# Fitting a nanobody to ribosomal protein bS20

How can a binder grip a helical surface whose small hydrophobic side chains lie among polar groups and positive charges? Burying the former is favorable, but stripping water from the latter costs energy. This is the problem posed by our target, small ribosomal subunit protein bS20 from Chloroflexota.

Target sequence: MPSLKSNRSQSNKYNVNLSIKTAIKSSITRLRNSVSAKDSAEETEKLLREASKVLDRAAKKNVIHKNNASRKKSRLQQLVNKSK

Starting nanobody: QVQLVESGGGSVQAGGSLRLSCAASGSTDNINVYGWFRQAPGKEREGVAALNKILEIPYYADSVKGRFTVSLDNAKNTVYLQMNSLKPEDTALYYCAAGPRFTGRGLPESDYDYWGQGTQVTVSA

This is the structural model for those sequences.
Amino acid sequence: MPSLKSNRSQSNKYNVNLSIKTAIKSSITRLRNSVSAKDSAEETEKLLREASKVLDRAAKKNVIHKNNASRKKSRLQQLVNKSK
Amino acid sequence: QVQLVESGGGSVQAGGSLRLSCAASGSTDNINVYGWFRQAPGKEREGVAALNKILEIPYYADSVKGRFTVSLDNAKNTVYLQMNSLKPEDTALYYCAAGPRFTGRGLPESDYDYWGQGTQVTVSA
């Protein structure tokens, strides 16, 4: 049987990863919805900055690779640029 | 087991400021989100602000964006809610909450396992 300490550590790691992945998904979804709704450029650019911040911090925590974060930020920037 | 104790509530005139504090004690290493909720008389409790503890990213309800700021002092295990430009509609019992999972913007109550007893904020016109 796995030790109690090992099981608690695995549950914490799961919750941490879920929390980071959910924050990424939520920030991207909010930005895409803002673009689709034709929100002001100010609101859309604010949401882009928020998504970029989430991606950068997730990469710093090693939940996603740095190259993955950079690629997602570039695609989101292009999305915002096209929406104008 | 996590205990949450809110403080800093009181009465203030519209346009004023208050800072709420929430001291967390116990087994806080599993806490990944802190939240502030409020309940006005006759209304359902609503999420006001949240902090993703892992990413240190705040989230706000639209009704308080630009006026409220959530922050964390990790050394003291204390989360704060700075409330500026207060309005009479901000009058409510304010609760601190903590949980192990961030599944949205931290505004749904389902993210939270632990709750304080609340601190009253009253904003007069």

All structures and binding effects here come from computation rather than measurement. Numbering runs sequentially along each chain, not by an antibody scheme, and CDR1 to CDR3 are the binder's recognition loops. Each variant is made from, and compared with, the best design so far.

## F102L

Problem: In CDR3, Phe102 rests against target Ser19, Thr22 and Ala23, and its backbone hydrogen-bonds to Ser19. What does leucine do here?

Solution: Predicted affinity is about unchanged, so the starting design stays. Leu102 packs only against target Ser19, but hydrogen bonds from its backbone to target Thr22 and from binder Asn32 to target Asn12 appear, perhaps compensating.

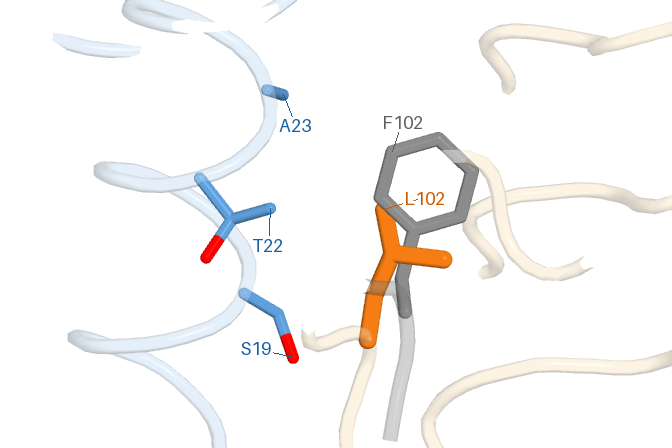
F102L, with the old side chain gray, the new one orange, and target Ser19, Thr22 and Ala23 blue. The close-ups each come from a single predicted structure, whose polar contacts are dashed; only those that persist from model to model count as bonds in the text.

## P108R

Problem: Pro108 in CDR3 has no lasting contact with the target. Does arginine make a difference?

Solution: It is predicted to boost binding greatly, and P108R is carried forward. Arg108 has no lasting contact either, so contacts do not explain the gain. Replacing a rigid proline may let the loop settle differently.

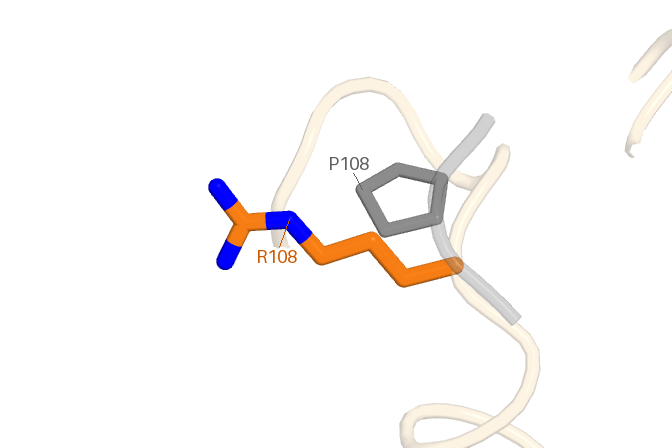
P108R, with no target residue near enough to show.

## N30L + I54V

Problem: Asn30 in CDR1 lies against target Asn12, and Ile54 in CDR2 against target Val16 and Ile20. How do leucine and valine compare?

Solution: The pair is predicted to be tolerated, without gain, and is not kept. Leu30 reaches target Arg8 as well as Asn12. Val54 retains both hydrophobic partners, suggesting that a smaller side chain suffices.

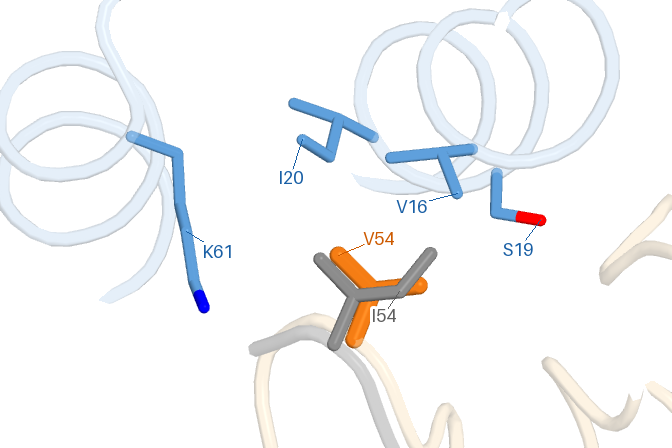
I54V beside target Val16, Ser19, Ile20 and Lys61.

## N32R

Problem: Asn32 in CDR1 only brushes target Asn12, Asn15, Val16 and Ser19. What follows from arginine's longer reach?

Solution: Predicted affinity is much lower. Arg32 packs against target Asn15 and Val16, but binder Asn30 loses its packing with target Asn12, as does binder Ile57 with target Arg57. The added bulk may displace neighboring loops.

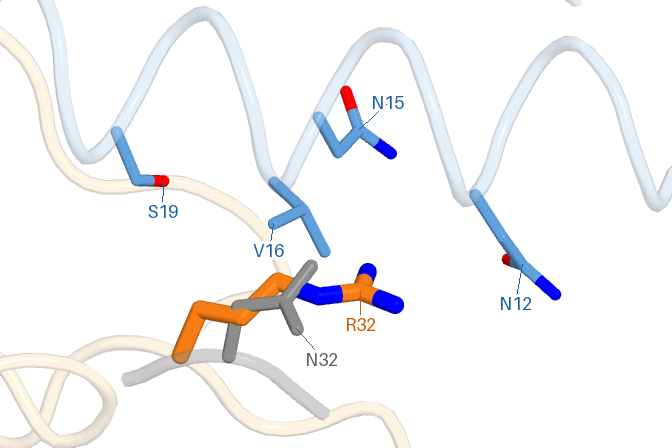
N32R among target Asn12, Asn15, Val16 and Ser19.

## D29H + I54P

Problem: Asp29 in CDR1 grazes target Asn12, while binder Ile54 covers target Val16 and Ile20. What do histidine and proline bring?

Solution: The pair is predicted to be advantageous and joins P108R in the best design so far. His29 makes a backbone hydrogen bond to target Asn12, and Pro54 keeps both hydrophobic contacts. Binder Asn32 gains packing with target Val16, while binder Asn30 leaves target Asn12. The new bond or a stiffer CDR2 could be responsible, but neither mutation is isolated.

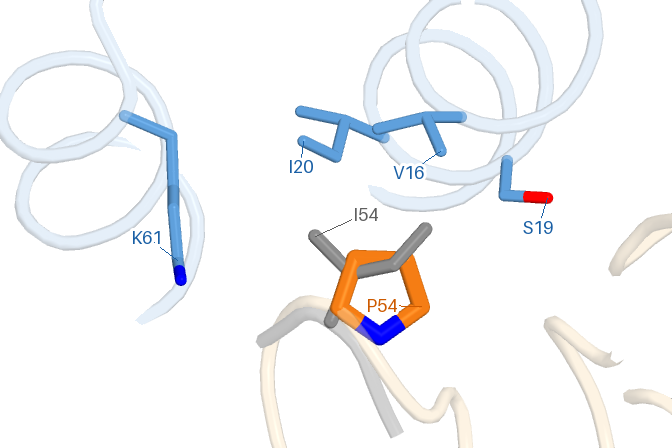
I54P beside target Val16, Ser19, Ile20 and Lys61.

## R105L + D113F

Problem: In CDR3, Arg105 sits near the equally positive target Arg30, and Asp113 has no regular target partner. What if both become hydrophobic?

Solution: Predicted binding holds level, and neither mutation is kept. Leu105 leans on target Arg30, and the backbone of binder Gly104 hydrogen-bonds to target Ser26, with no evident benefit. Phe113 finds no partner.

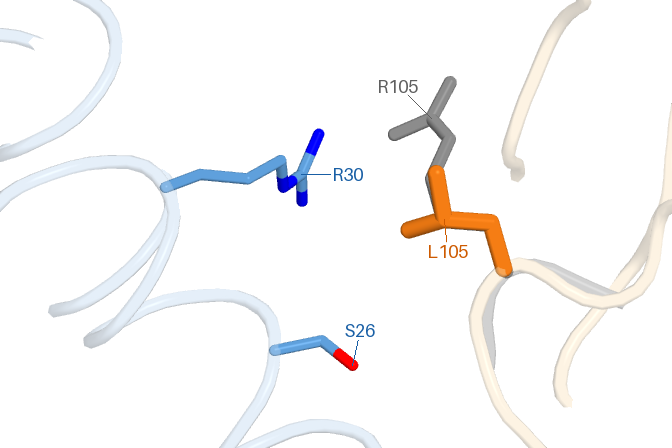
R105L near target Ser26 and Arg30.

## S27K + R105L

Problem: Ser27 in CDR1 makes no stable target contact. What if it becomes lysine while binder Arg105, near target Arg30, becomes leucine?

Solution: Predicted affinity is similar, so the variant is set aside. The bond from binder Gly104 to target Ser26 reappears, and Leu105 only skims target Ser26 and Arg30. Lys27 stays unengaged, which may be why its charge matters little.

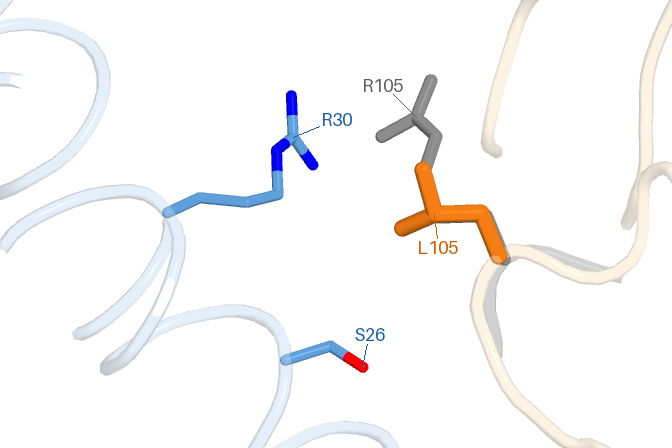
R105L in this pairing, with target Ser26 and Arg30.

## R105L

Problem: What does leucine alone do in place of binder Arg105, next to target Arg30?

Solution: It is predicted to be neutral and is not adopted. Leu105 makes glancing contact, binder Gly104 bonds to target Ser26, and binder framework residue Lys65 is no longer near target Lys46. These like-charge pairs seem to cost little.

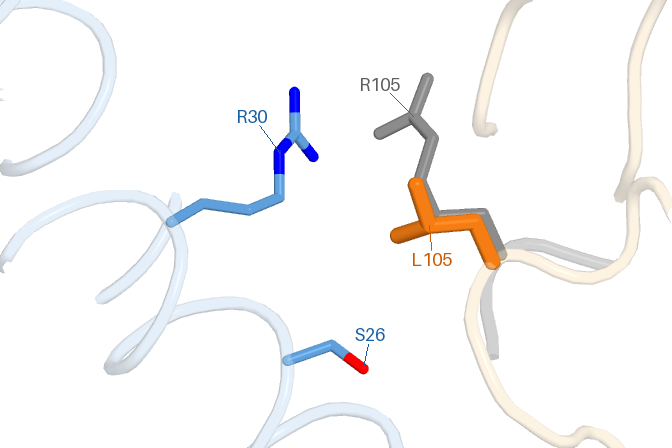
R105L alone, facing target Ser26 and Arg30.

## G104Y

Problem: Gly104 in CDR3 lightly touches target Thr22 and Ser26. How does tyrosine fare?

Solution: It is predicted to diminish binding sharply. Tyr104 grazes target Glu50 instead, and binder Asn32 loses a hydrogen bond to target Asn12. Probably the ring does not fit where glycine does, forcing a shift.

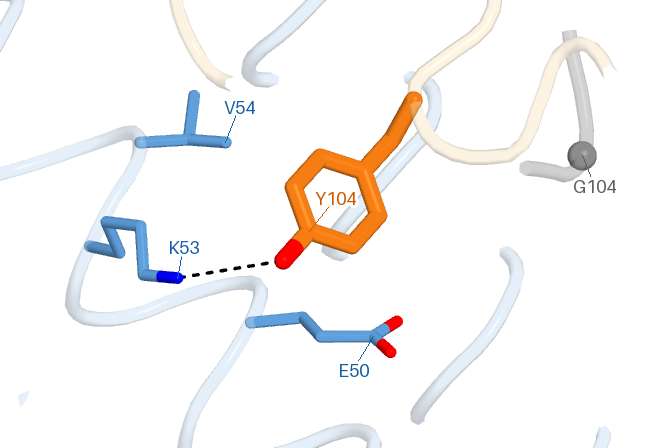
G104Y near target Glu50, Lys53 and Val54, with the old binder laid onto the new pose.

## D113F

Problem: Binder Asp113 has no persistent target contact. What does phenylalanine do by itself?

Solution: Predicted affinity stays about the same, and aspartate remains. Phe113 is likewise unengaged, so its ring presumably has no target surface to bury.

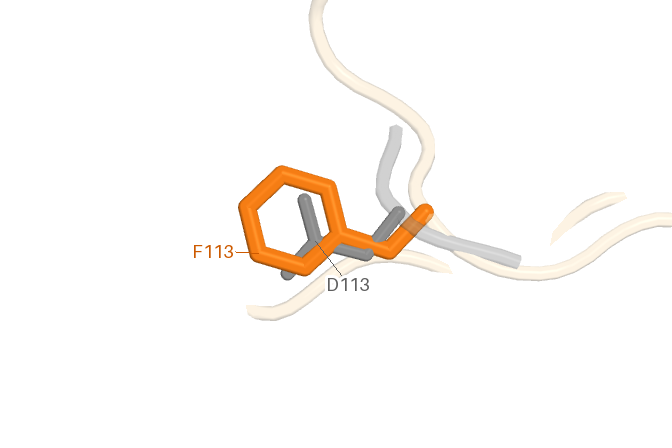
D113F, with no target residue within drawing distance.

## Y59H + F102L

Problem: Tyr59 in CDR2 brushes target Ala23, and binder Phe102 covers target Ser19, Thr22 and Ala23. What happens with histidine and leucine?

Solution: Predicted affinity is lower. His59 has no stable contact, and Leu102 keeps only its backbone bond to target Ser19. Binder Asn32 and Ile57 lose packing with target Val16 and Arg57, respectively, although binder Thr103 gains target Leu18. Shrinking two neighbors of target Ala23 may loosen the fit.

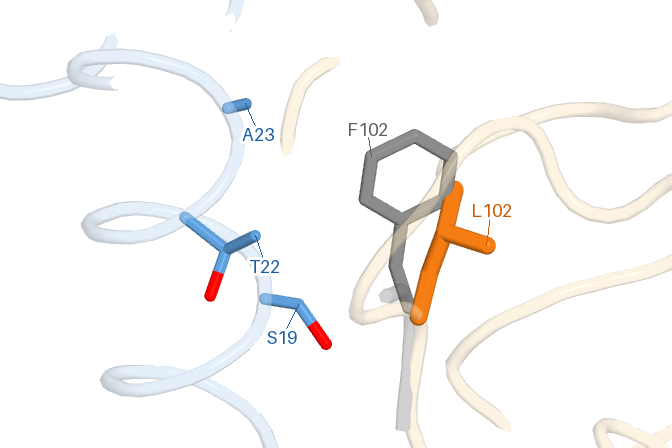
F102L against target Ser19, Thr22 and Ala23.

## S27E + F102L

Problem: Binder Ser27 lacks a steady partner, while binder Phe102 spans target Ser19, Thr22 and Ala23. How do glutamate and leucine combine?

Solution: They are predicted to be very damaging. Glu27 makes no lasting contact, while Leu102 packs and forms backbone bonds with target Ser19 and Thr22 but misses Ala23. These contacts do not explain so large a loss. F102L alone is neutral in the starting design, but the background now differs, so glutamate cannot be singled out.

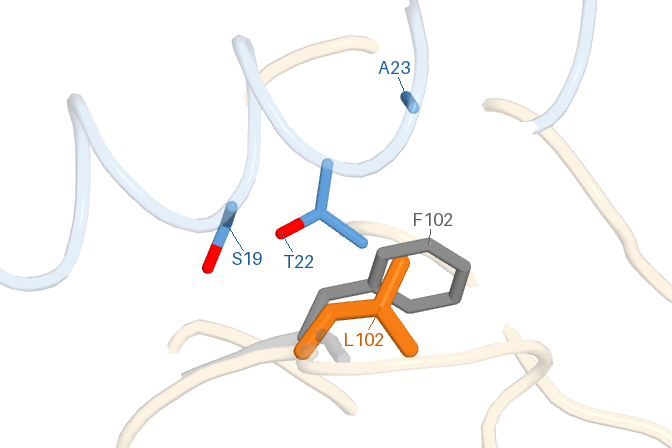
F102L in this variant, beside target Ser19, Thr22 and Ala23.

## N52I + K53R

Problem: In CDR2, Asn52 hydrogen-bonds to the backbone of target Ser19, and binder Lys53 has no regular partner. What do isoleucine and arginine change?

Solution: Predicted affinity falls steeply. Ile52 packs against target Ala23, and Arg53 stays free. Binder Tyr59 meets target Arg30, and binder Phe102 gains a backbone bond to target Thr22. Isoleucine's side chain cannot hydrogen-bond, a loss that may outweigh these gains.

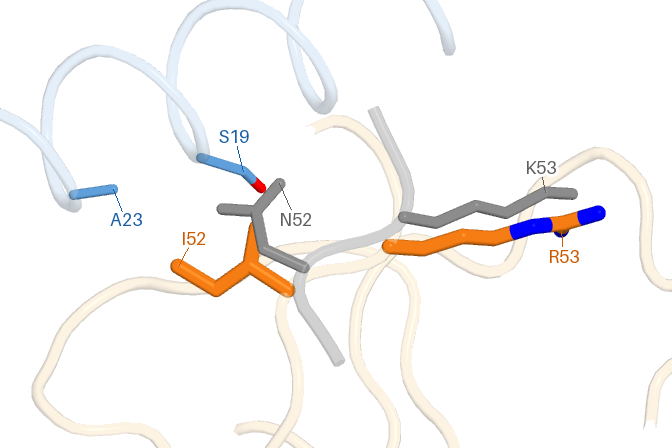
N52I + K53R with target Ser19 and Ala23.

## H29W

Problem: Binder His29 bonds through its backbone to target Asn12. Does tryptophan's larger ring matter?

Solution: It is predicted to be tolerated without gain, so histidine stays. Trp29 keeps the bond, as a backbone interaction plausibly would, and packs against target Arg8 and Asn12. Binder Asn30 bonds to target Asn15, but binder Phe102 loses packing with target Thr22, possibly offsetting the additions.

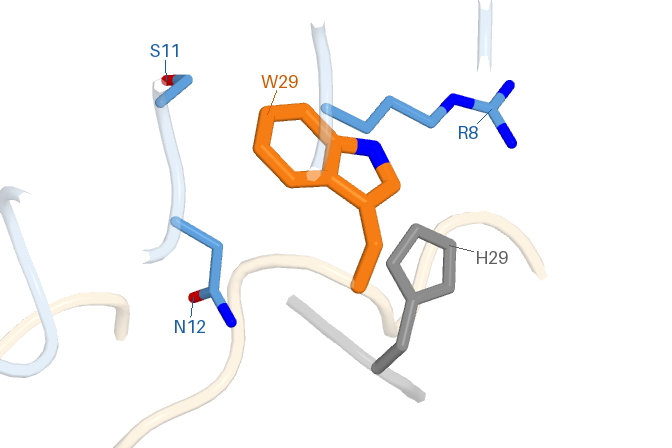
H29W near target Arg8, Ser11 and Asn12.

## P100K

Problem: Pro100 in CDR3 just reaches target Asn15. What does a flexible, charged lysine do?

Solution: Predicted binding is essentially unchanged, and proline is retained. Lys100 also only grazes Asn15, suggesting a peripheral position. Binder Arg105 gains packing with target Arg30, while binder Asn32 loses its bond to target Asn12.

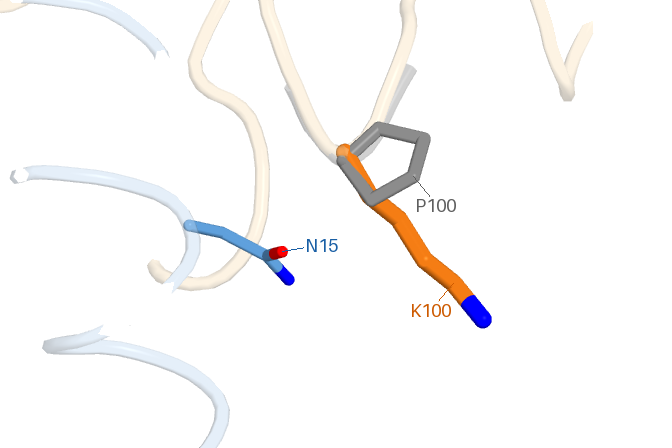
P100K next to target Asn15.

## N52S + L55R

Problem: Binder Asn52 bonds to target Ser19. Leu55, also in CDR2, packs against target Ile20 and Arg57 and makes a backbone bond to the latter. How do serine and arginine fare?

Solution: They are predicted to diminish binding greatly. No reliable bound arrangement emerges, so new contacts are unknown. Serine may be too short for the bond, and arginine would bring positive charge into a hydrophobic contact beside target Arg57.

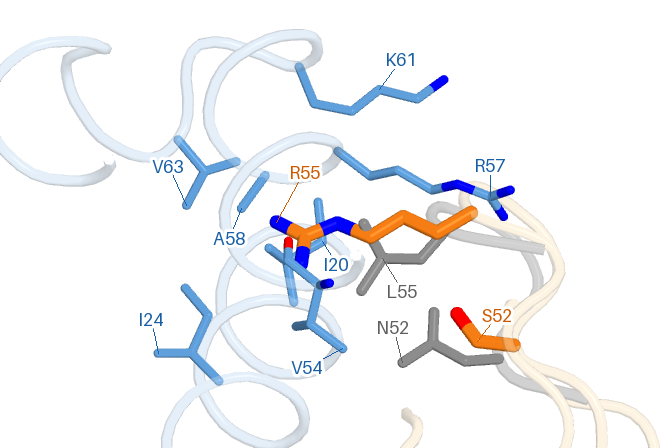
N52S + L55R laid onto the earlier pose, near target Ile20, Val54, Arg57 and Ala58.

## L55G + F102D

Problem: Binder Leu55 contacts target Ile20 and Arg57, and binder Phe102 contacts target Ser19, Thr22 and Ala23. What results from glycine and aspartate?

Solution: Predicted affinity is far lower, and the binder cannot be placed with confidence. Removing two hydrophobic side chains likely strips away important packing, though their shares cannot be separated.

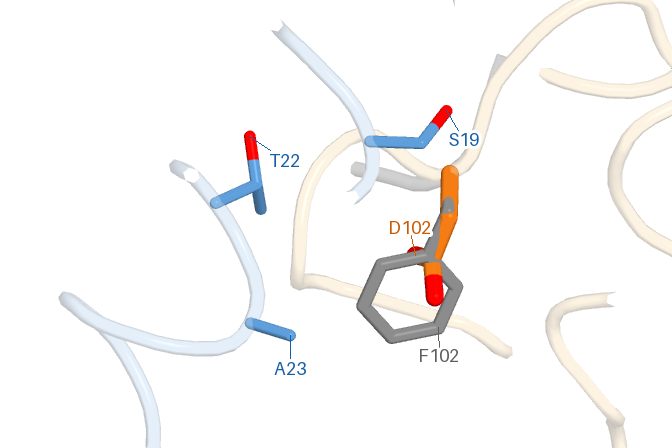
F102D laid onto the earlier pose, with target Ser19, Thr22 and Ala23.

## N32R + R105Y

Problem: Binder Asn32 now bonds to target Asn12 and rests on target Val16, while binder Arg105 lies near target Arg30. What do arginine and tyrosine do?

Solution: The pair is predicted to be strongly damaging. Arg32 keeps both contacts and adds target Asn15, which binder Arg101 loses. Tyr105 packs against target Ser26 and Arg30, binder Tyr59 engages target Ser27 and Arg30, and binder Lys65 forms a salt bridge with target Glu43. Since N32R also fares badly alone, crowding there is the likelier cause. Added contacts need not mean a better design.

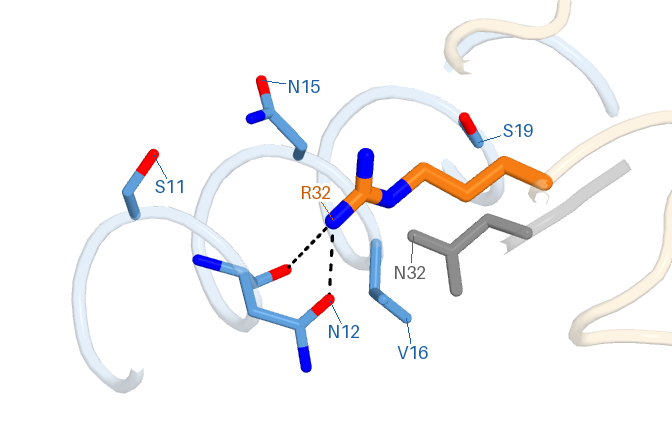
N32R amid target Ser11, Asn12, Asn15, Val16 and Ser19.

## S27R + L55E

Problem: Binder Ser27 has no stable partner, and binder Leu55 lies against target Ile20 and Arg57. What if they become arginine and glutamate?

Solution: Predicted affinity drops a long way, and the binding geometry is uncertain. Although glutamate could in principle pair with target Arg57, position 55 probably needs a nonpolar surface against target Ile20. A contribution from S27R cannot be excluded.

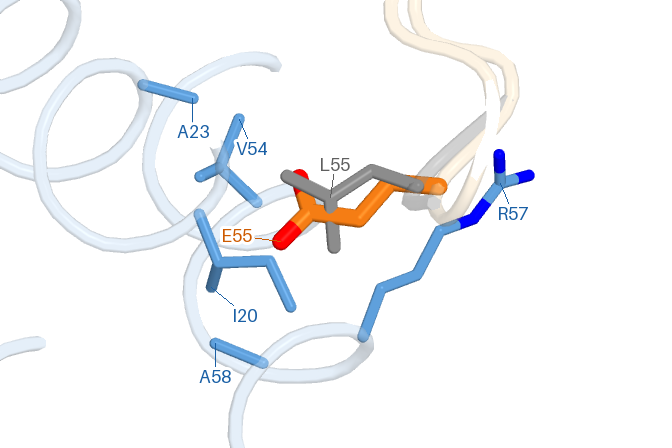
L55E laid onto the earlier pose, near target Ile20, Ala23, Val54, Arg57 and Ala58.

## D29H + I54P + P108R

The best design overall carries these three mutations. It has a confidently modelled interface and much higher predicted affinity than the start.

Final sequence: QVQLVESGGGSVQAGGSLRLSCAASGSTHNINVYGWFRQAPGKEREGVAALNKPLEIPYYADSVKGRFTVSLDNAKNTVYLQMNSLKPEDTALYYCAAGPRFTGRGLRESDYDYWGQGTQVTVSA

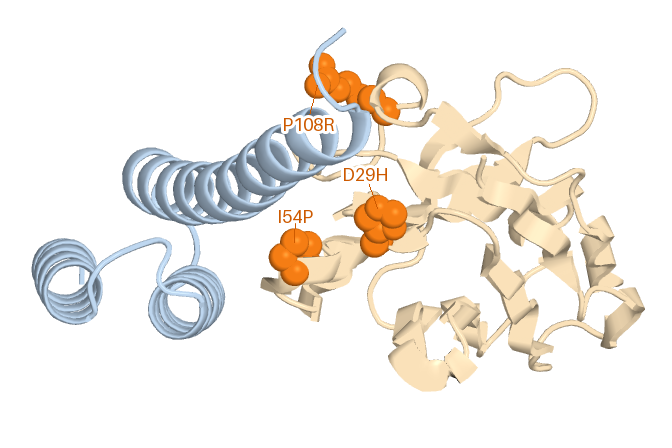
The final complex, with the target pale blue, the binder pale orange and the mutated side chains as orange spheres.

## What this target wants from a binder

The predictions favor a hydrophobic CDR2, with Pro54 against target Val16 and Ile20, Leu55 against target Ile20 and Arg57, and Ile57 against target Lys53, Val54 and Arg57. The backbones of binder Leu55 and Glu56 also hydrogen-bond to that arginine. In CDR3, Phe102 covers target Ser19, Thr22 and Ala23 and appears a safer choice than leucine.

Around this core, they favor compact polar side chains: binder Asn32 bonds to target Asn12, and binder Asn52 to the backbone of target Ser19. Binder His29 and Arg101 add bonds to target Asn12 and Asn15. Arginine in place of binder Pro108 gives the largest predicted gain despite making no steady contact.

The predictions argue against arginine at binder position 32 and tyrosine at 104. They also disfavor replacing Asn52, or putting a charge or glycine at 55, although that evidence comes from paired mutations. Neither removing the like charge at binder position 105 nor introducing acidic residues improves predicted binding in these variants, despite the target's positive charge.